Interviewer: What is the target?

Designer: It is a KTSC domain-containing protein from Runella, possibly just one domain of it. The binder is a 73-residue helical minibinder.

Interviewer: The target sequence is: METVNVISSSLKSIGYEGTTLEIEFLNGSRYRYYQVPLHVYQGFLNADSYGHFFNKYIVSSYRSRRMSNLADNTCTQTK

The starting binder is: SSEEAIKKFEKEQPFLADFVKDVAEEESASDHAIEIIQDQLKGAPEYIKPGIALVEEAGGKNKKLLKALKALA

Backbone model:
């Protein structure tokens, strides 16, 4: 998964692979958003306010899943 | 004071503070947005009161968010 360090002190990382966006908060909680177009991800990285963009364009627009800390450990992909 | 606590929250947690402010302006925010805010503030209790103040500054429009944050306090 391609990830970048976030300029904002409130997020640990933003990752994007295929069309899946992943957001990790400083407390370690992670959320995945599915079928996110590349231009939306790029717009998020370049946003003036990450919090506003997240609420307006991501939280309301794309299917999501909250990942548990143990779920990454259980990487079930066999491919 | 309350204003000082809000400024500290905005300085230390700019993403979360902006997200809270944006959600607070919506009368009917998604349950997902409110769940995220609760989850983040539960782990950072020093920001619960400034978070409540931000929702109240927006006029208390988002009563579900306000109730959720007060339950954490």
């Amino acid at each position: 998964m391609e990830t970048v360090n976030v300029i904002s002190s409130s997020l640990k990382s933003i990752g994007y692979e295929g069309t899946t966006l992943e957001i990790e908060f400083l407390n370690g909680s992670r959320y995945r958003y599915y079928q996110v177009p590349l231009h939306v991800y790029q717009g998020f990285l370049n946003a003036d306010s990450y919090g506003h963009f997240f609420n307006k364009y991501i939280v309301s627009s794309y299917r999501s899943r909250r990942m548990s800390n143990l779920a990454d450990n259980t990487c079930t992909q066999t491919k | 004071s309350s204003e000082e606590a809000i400024k500290k929250f905005e300085k230390e947690q700019p993403f979360l503070a902006d997200f809270v402010k944006d959600v607070a302006e919506e009368e009917s925010a998604s349950d997902h947005a409110i769940e995220i805010i609760q989850d983040q503030l539960k782990g950072a209790p020093e920001y619960i009161k400034p978070g409540i103040a931000l929702v109240e500054e927006a006029g208390g429009k988002n009563k579900k968010l306000l109730k959720a944050l007060k339950a954490l306090a």

Where do they meet?

Designer: The target offers a hydrophobic patch of Leu11, Phe25, Tyr31, Tyr50, Phe54 and Val59, with polar neighbours such as Ser9, Asn55 and Arg66. The binder lays its second and third helices across it. All the structures and binding effects here are computed, not measured, and may be mistaken.

Interviewer: The first mutant puts glutamine in place of the binder's Glu35, a third-helix residue with no lasting target contact. What happens?

Designer: Predicted affinity is about the same. Glutamine finds no steady partner either, so the starting design remains the running best.

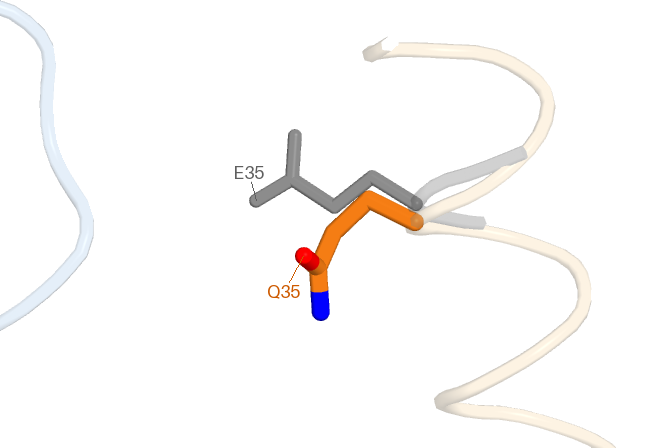
Glutamine in place of Glu35, with the old side chain gray and the new one orange; target residues, blue in close-ups, are too distant to appear here. Throughout, dashed lines are the polar contacts of just the one model drawn; the text follows the consensus of the predictions, so the two can differ.

Interviewer: What about leucine in place of Phe19 and glutamate in place of Asp39? Phe19, on the second helix, rests against the target's Gly51, Phe54, Asn55 and Val59, while Asp39, on the third, forms a salt bridge with target Arg66.

Designer: The predicted effect is positive, and both swaps carry forward. Leu19 keeps the target's Phe54 and Asn55, and binder Ala33 now meets target Val59. Glu39 retains the salt bridge and adds packing and a hydrogen bond with target Tyr31. Its longer reach may help, though the swaps aren't separated.

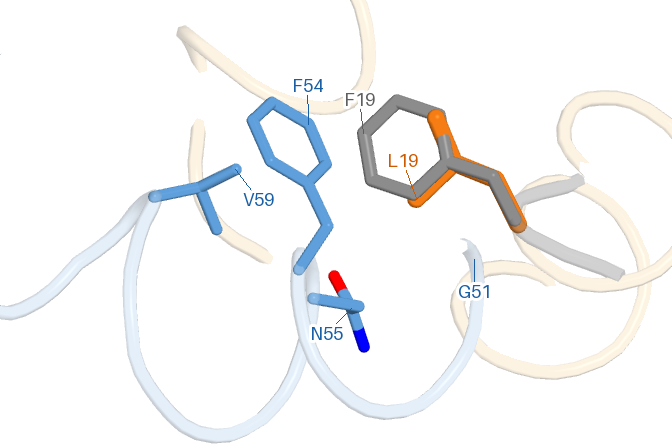
Leucine in place of Phe19, beside target Gly51, Phe54, Asn55 and Val59.

Interviewer: Next come tyrosine in place of Leu19, histidine in place of Glu26 and leucine in place of Gln40. Glu26, in a loop, hydrogen-bonds to target Asn55. Gln40 touches the target's Phe25 and hydrogen-bonds to its Asn27 and Ser29.

Designer: Predicted affinity is lower, so none is kept. Tyr19 adds target Gly51, but His26 has no steady partner and Leu40 keeps only Phe25. The lost hydrogen bonds are a plausible cost.

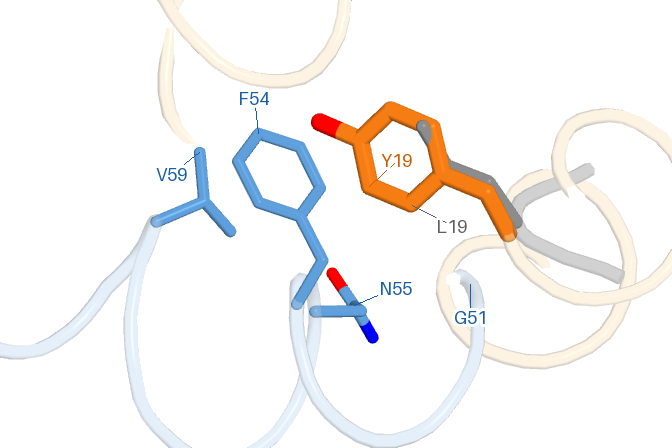
Tyrosine in place of Leu19, beside target Gly51, Phe54, Asn55 and Val59.

Interviewer: And glutamine in place of Ser30, with lysine in place of Ile36? Ser30 touches target Val59 from a loop, and Ile36, on the third helix, sits against the target's Phe25, Tyr31 and Phe54.

Designer: The predicted effect is strongly negative, with no reliable bound arrangement, and both are dropped. Burying a charge among aromatic rings is the likelier problem, although Gln30 could contribute.

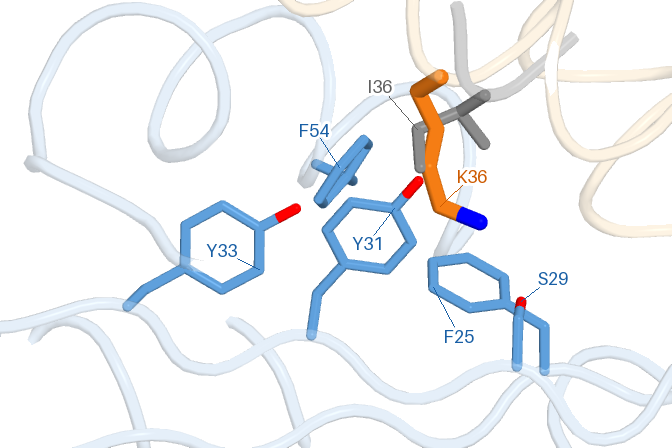
Lysine in place of Ile36, with target Phe25, Tyr31 and Phe54.

Interviewer: Consider asparagine in place of Gln13, leucine in place of Val23 and glutamine in place of Glu39. On the target, Gln13 hydrogen-bonds to Ser10, Val23 grazes Asn55, and Glu39 holds Tyr31 and Arg66.

Designer: The predicted effect is neutral, so the running best stands. Asn13 hydrogen-bonds to target Ser9 and Ser10, and Leu23 settles against Asn55. But Gln39 loses the salt bridge, and the binder's Glu26 and Gln40 lose their hydrogen bonds. Gains and losses may cancel.

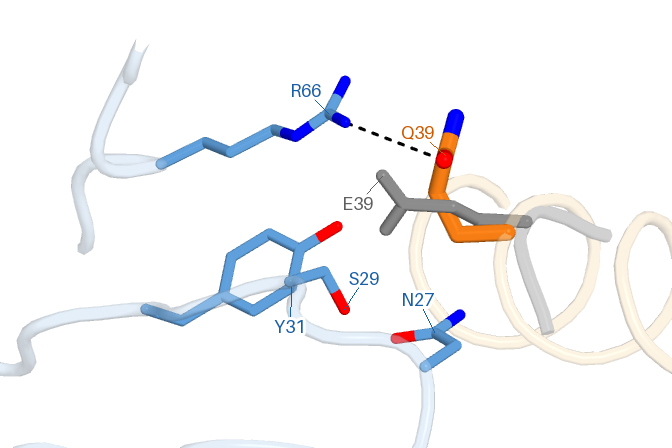
Glutamine in place of Glu39, near target Asn27, Tyr31 and Arg66.

Interviewer: Suppose the original residues return, phenylalanine in place of Leu19 and aspartate in place of Glu39, along with glutamate in place of Ala71, which has no steady target contact?

Designer: That gives lower predicted affinity and isn't kept. Phe19 regains its old contacts, but Asp39 loses target Tyr31 and binder Ala33 loses target Val59. Glu71 stays off the interface, which points toward the reversions as the cause.

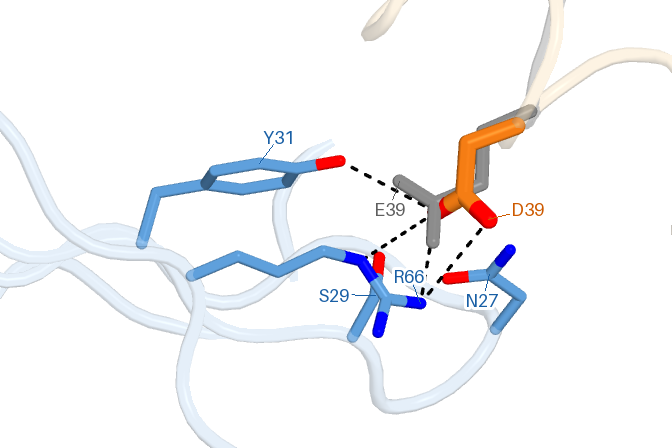
Aspartate in place of Glu39, near target Tyr31 and Arg66.

Interviewer: What does isoleucine in place of Phe15 do? That second-helix ring lies among the target's Ser10, Leu11, Phe25, Tyr50, Gly51 and Phe54.

Designer: Predicted affinity is far lower, and the binder can't be placed with confidence. Phe15 stays. A shorter side chain that branches near the backbone probably can't fill this aromatic pocket.

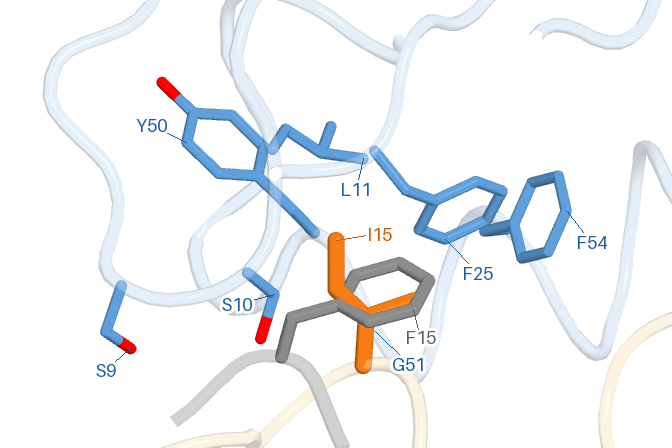
Isoleucine in place of Phe15, among target Leu11, Phe25, Tyr50 and Phe54.

Interviewer: Now take glutamate in place of Ala5, arginine in place of Gln13 and asparagine in place of Ser30. Ala5 has no regular partner, while the other two, both in loops, contact target Ser10 and Val59 respectively.

Designer: With higher predicted affinity, this mutant becomes the running best. Arg13 trades the Ser10 hydrogen bond for packing against target Leu26. Asn30 still touches Val59 and also hydrogen-bonds to its backbone. Glu5 makes no steady contact, so the loop swaps seem the likelier contributors, though neither is isolated.

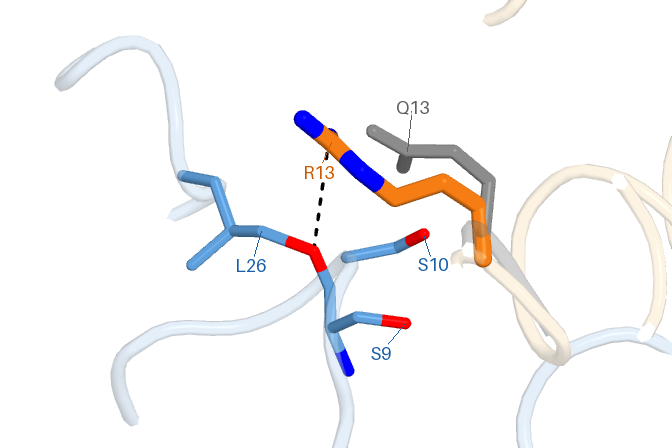
Arginine in place of Gln13, with target Ser9, Ser10 and Leu26.

Interviewer: How about glutamate in place of Ala33 and tyrosine in place of Glu39? Ala33 brushes the target's Asn55 and Val59, and Glu39 bonds to its Tyr31 and Arg66.

Designer: The predicted effect is strongly negative, and both are discarded. No dependable complex emerges. Tyrosine can't form the salt bridge, and glutamate may crowd a space suited to alanine, so either could be responsible.

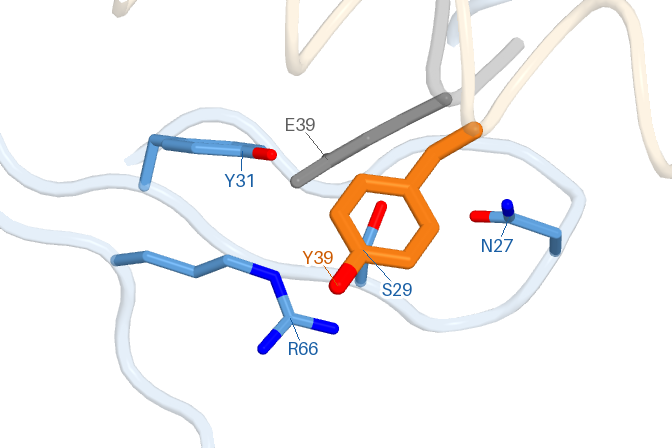
Tyrosine in place of Glu39, near target Tyr31 and Arg66.

Interviewer: And leucine in place of His32? This third-helix histidine lies against the target's Tyr31, Tyr33, Val59 and Ser64, and hydrogen-bonds to Tyr33.

Designer: Predicted affinity is much lower, so histidine remains. Leucine keeps most of the packing but loses Ser64 and the hydrogen bond. The spot seems to need a polar ring as well as bulk.

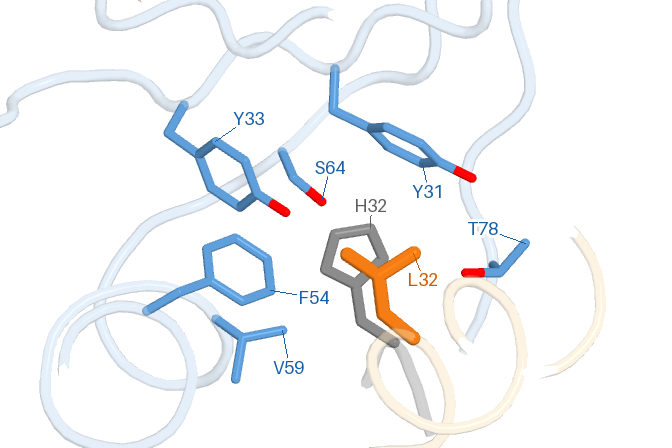
Leucine in place of His32, with target Tyr31, Tyr33, Val59 and Ser64.

Interviewer: What about lysine in place of His32, among those same neighbours?

Designer: The predicted effect is negative, and histidine again stays. Lysine only skims the target's Val59, Tyr62 and Ser64, while binder Asn30 shifts from Val59 to target Asn55 and Ser60. A flexible hydrogen-bond donor apparently can't replace the ring.

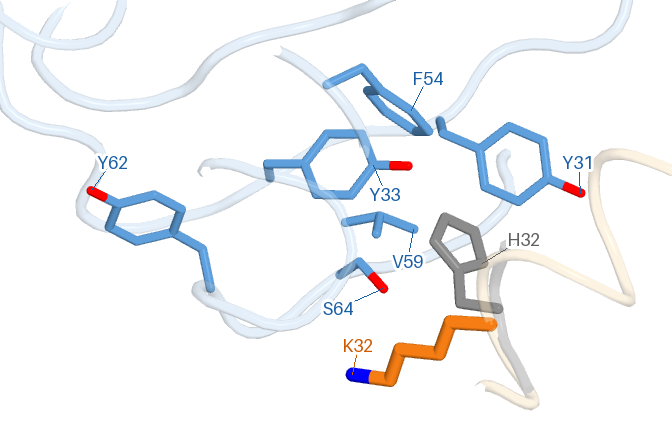
Lysine in place of His32, with target Tyr33, Val59, Tyr62 and Ser64.

Interviewer: Another mutant has serine in place of Asp18, aspartate in place of Leu19 and aspartate in place of Glu26. On the target, Asp18 contacts Ser49 and Gly51, Leu19 touches Phe54 and Asn55, and Glu26 bonds to Asn55.

Designer: Its predicted affinity is lower, and it is set aside. The binder docks differently: Ser18 hydrogen-bonds to target Arg32, Asp19 engages the target's Arg32, Arg65 and Tyr34, and Asp26 has no steady partner. A charge at position 19 may disfavor the original hydrophobic site.

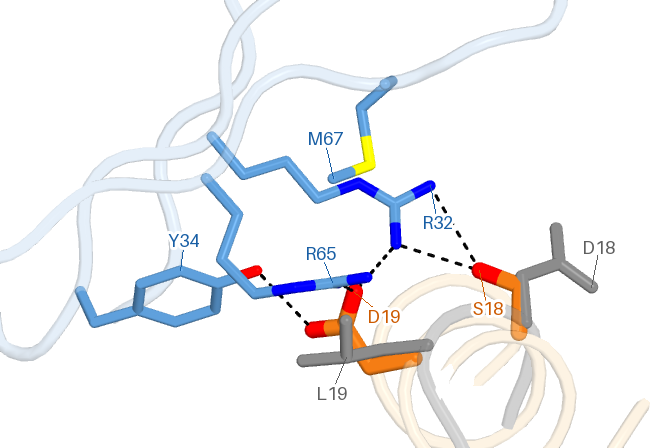
Aspartate in place of Leu19 and serine in place of Asp18, with the old binder laid onto the new pose near target Arg32, Tyr34 and Arg65.

Interviewer: What happens with methionine in place of Phe15, in the pocket lined by target Phe25, Tyr50 and Phe54?

Designer: The predicted effect is strongly negative, so phenylalanine is retained. Methionine reaches the same residues and adds a backbone hydrogen bond to target Ser10, but the binder's Arg13 and Asn30 lose their contacts. As with isoleucine, hydrophobicity alone seems a poor substitute for a rigid ring.

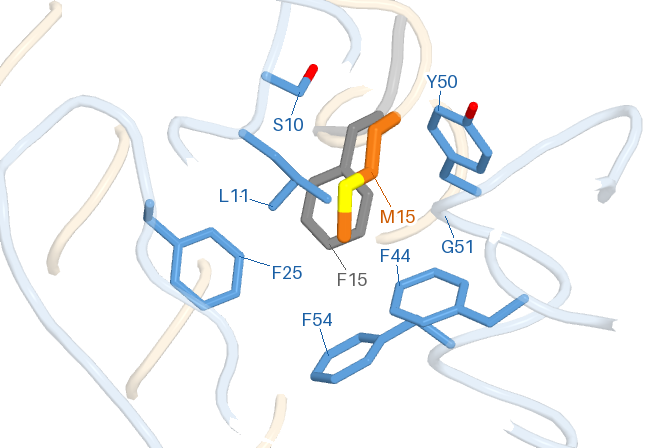
Methionine in place of Phe15, among target Leu11, Phe25, Tyr50 and Phe54.

Interviewer: Binder Glu35 now grazes target Tyr31. How does glutamine in place of Glu35 fare in this setting?

Designer: Predicted affinity is essentially unchanged, and the swap isn't kept. Glutamine makes the same glancing contact, suggesting that the charge matters little.

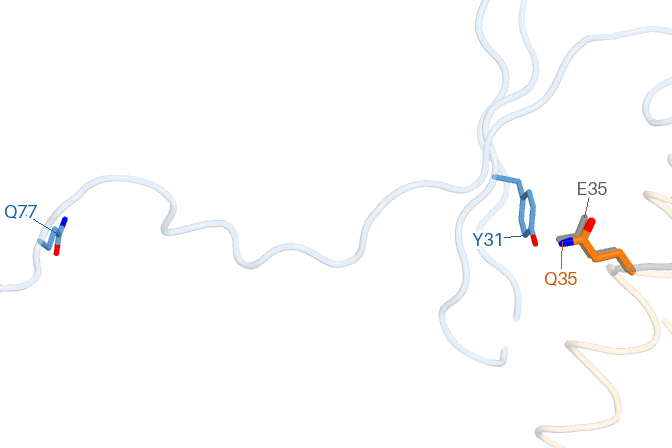
Glutamine in place of Glu35, near target Tyr31 and Gln77.

Interviewer: And phenylalanine in place of Glu12, with tyrosine in place of Leu19? Glu12, on the first helix, makes a backbone hydrogen bond to target Ser9, and Leu19 leans on target Phe54 and Asn55.

Designer: Far lower predicted affinity rules this mutant out, and no trustworthy placement is found. Both mutants carrying Tyr19 lose ground, hinting that it fits poorly, but each includes other swaps.

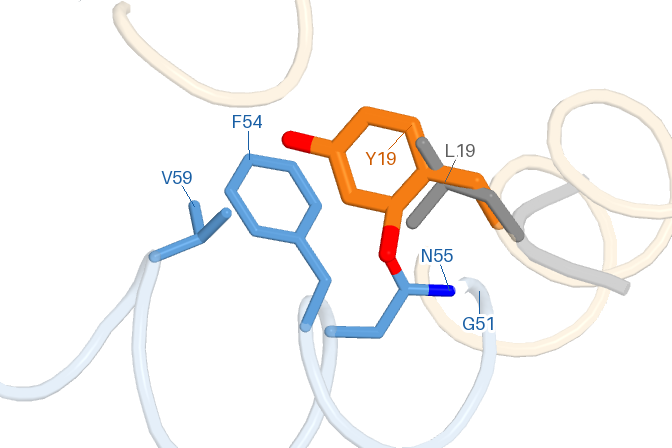
Tyrosine in place of Leu19, beside target Gly51, Phe54, Asn55 and Val59.

Interviewer: What about reversing the charge beside target Tyr31, with lysine in place of Glu35?

Designer: The predicted effect is neutral, leaving the running best as it is. Lysine only brushes Tyr31. Binder Glu39 loses its salt bridge to target Arg66, so that bridge may be dispensable.

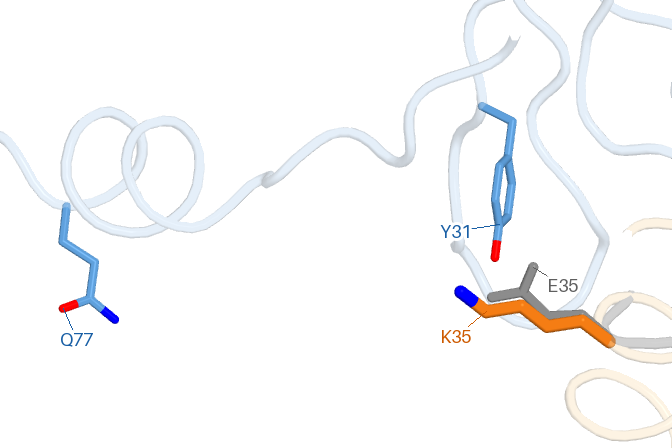
Lysine in place of Glu35, near target Tyr31 and Gln77.

Interviewer: And valine in place of Pro14, which begins the second helix and lightly touches target Ser9?

Designer: Predicted affinity is higher, and the swap is kept. Val14 forms a backbone-to-backbone hydrogen bond with Ser9, plausibly because it has the amide hydrogen that proline lacks. The binder's Ala33 and Gln40 also gain packing against target Val59 and Asn27 respectively.

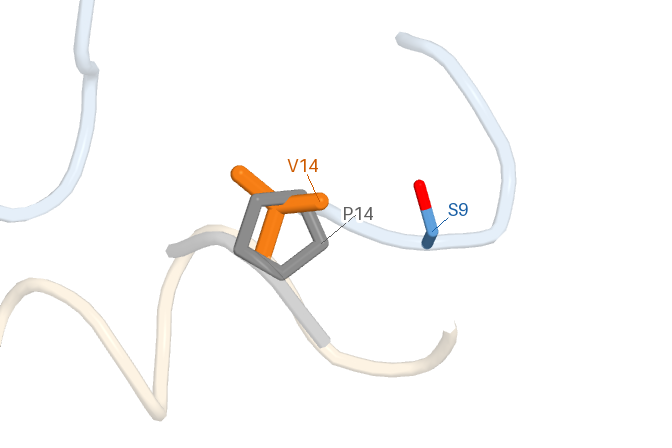
Valine in place of Pro14, beside target Ser9.

Interviewer: Which design is best overall?

Designer: That one, with a confidently modelled interface and far higher predicted affinity than the start. It carries Glu5, Arg13, Val14, Leu19, Asn30 and Glu39.

Its sequence is: SSEEEIKKFEKERVFLADLVKDVAEEESANDHAIEIIQEQLKGAPEYIKPGIALVEEAGGKNKKLLKALKALA

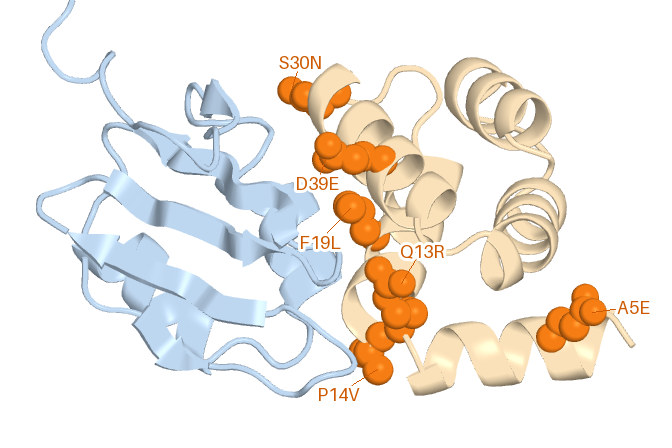
The final complex, with the target pale blue, the binder pale orange and side chains that differ from the start as orange spheres.

Interviewer: What does this target want from a binder?

Designer: The predictions most clearly favor two rings on the binder: Phe15 in the aromatic pocket, and His32 hydrogen-bonding to target Tyr33. They also favor a free backbone amide at binder position 14, facing target Ser9.

With less certainty, because those swaps come in groups, they favor aliphatic Leu19 and Ile36 against target Phe54 and a small Ala33. Around that core they favor polar binder residues: Asn30 for the backbone of target Val59, Glu39 for target Tyr31, and perhaps Glu26 and Gln40 for the target's asparagines. Binder position 35 tolerates either charge.

The things to avoid are replacing either ring with a non-aromatic side chain and, probably, putting tyrosine at binder positions 19 or 39, or charges at 19, 33 or 36.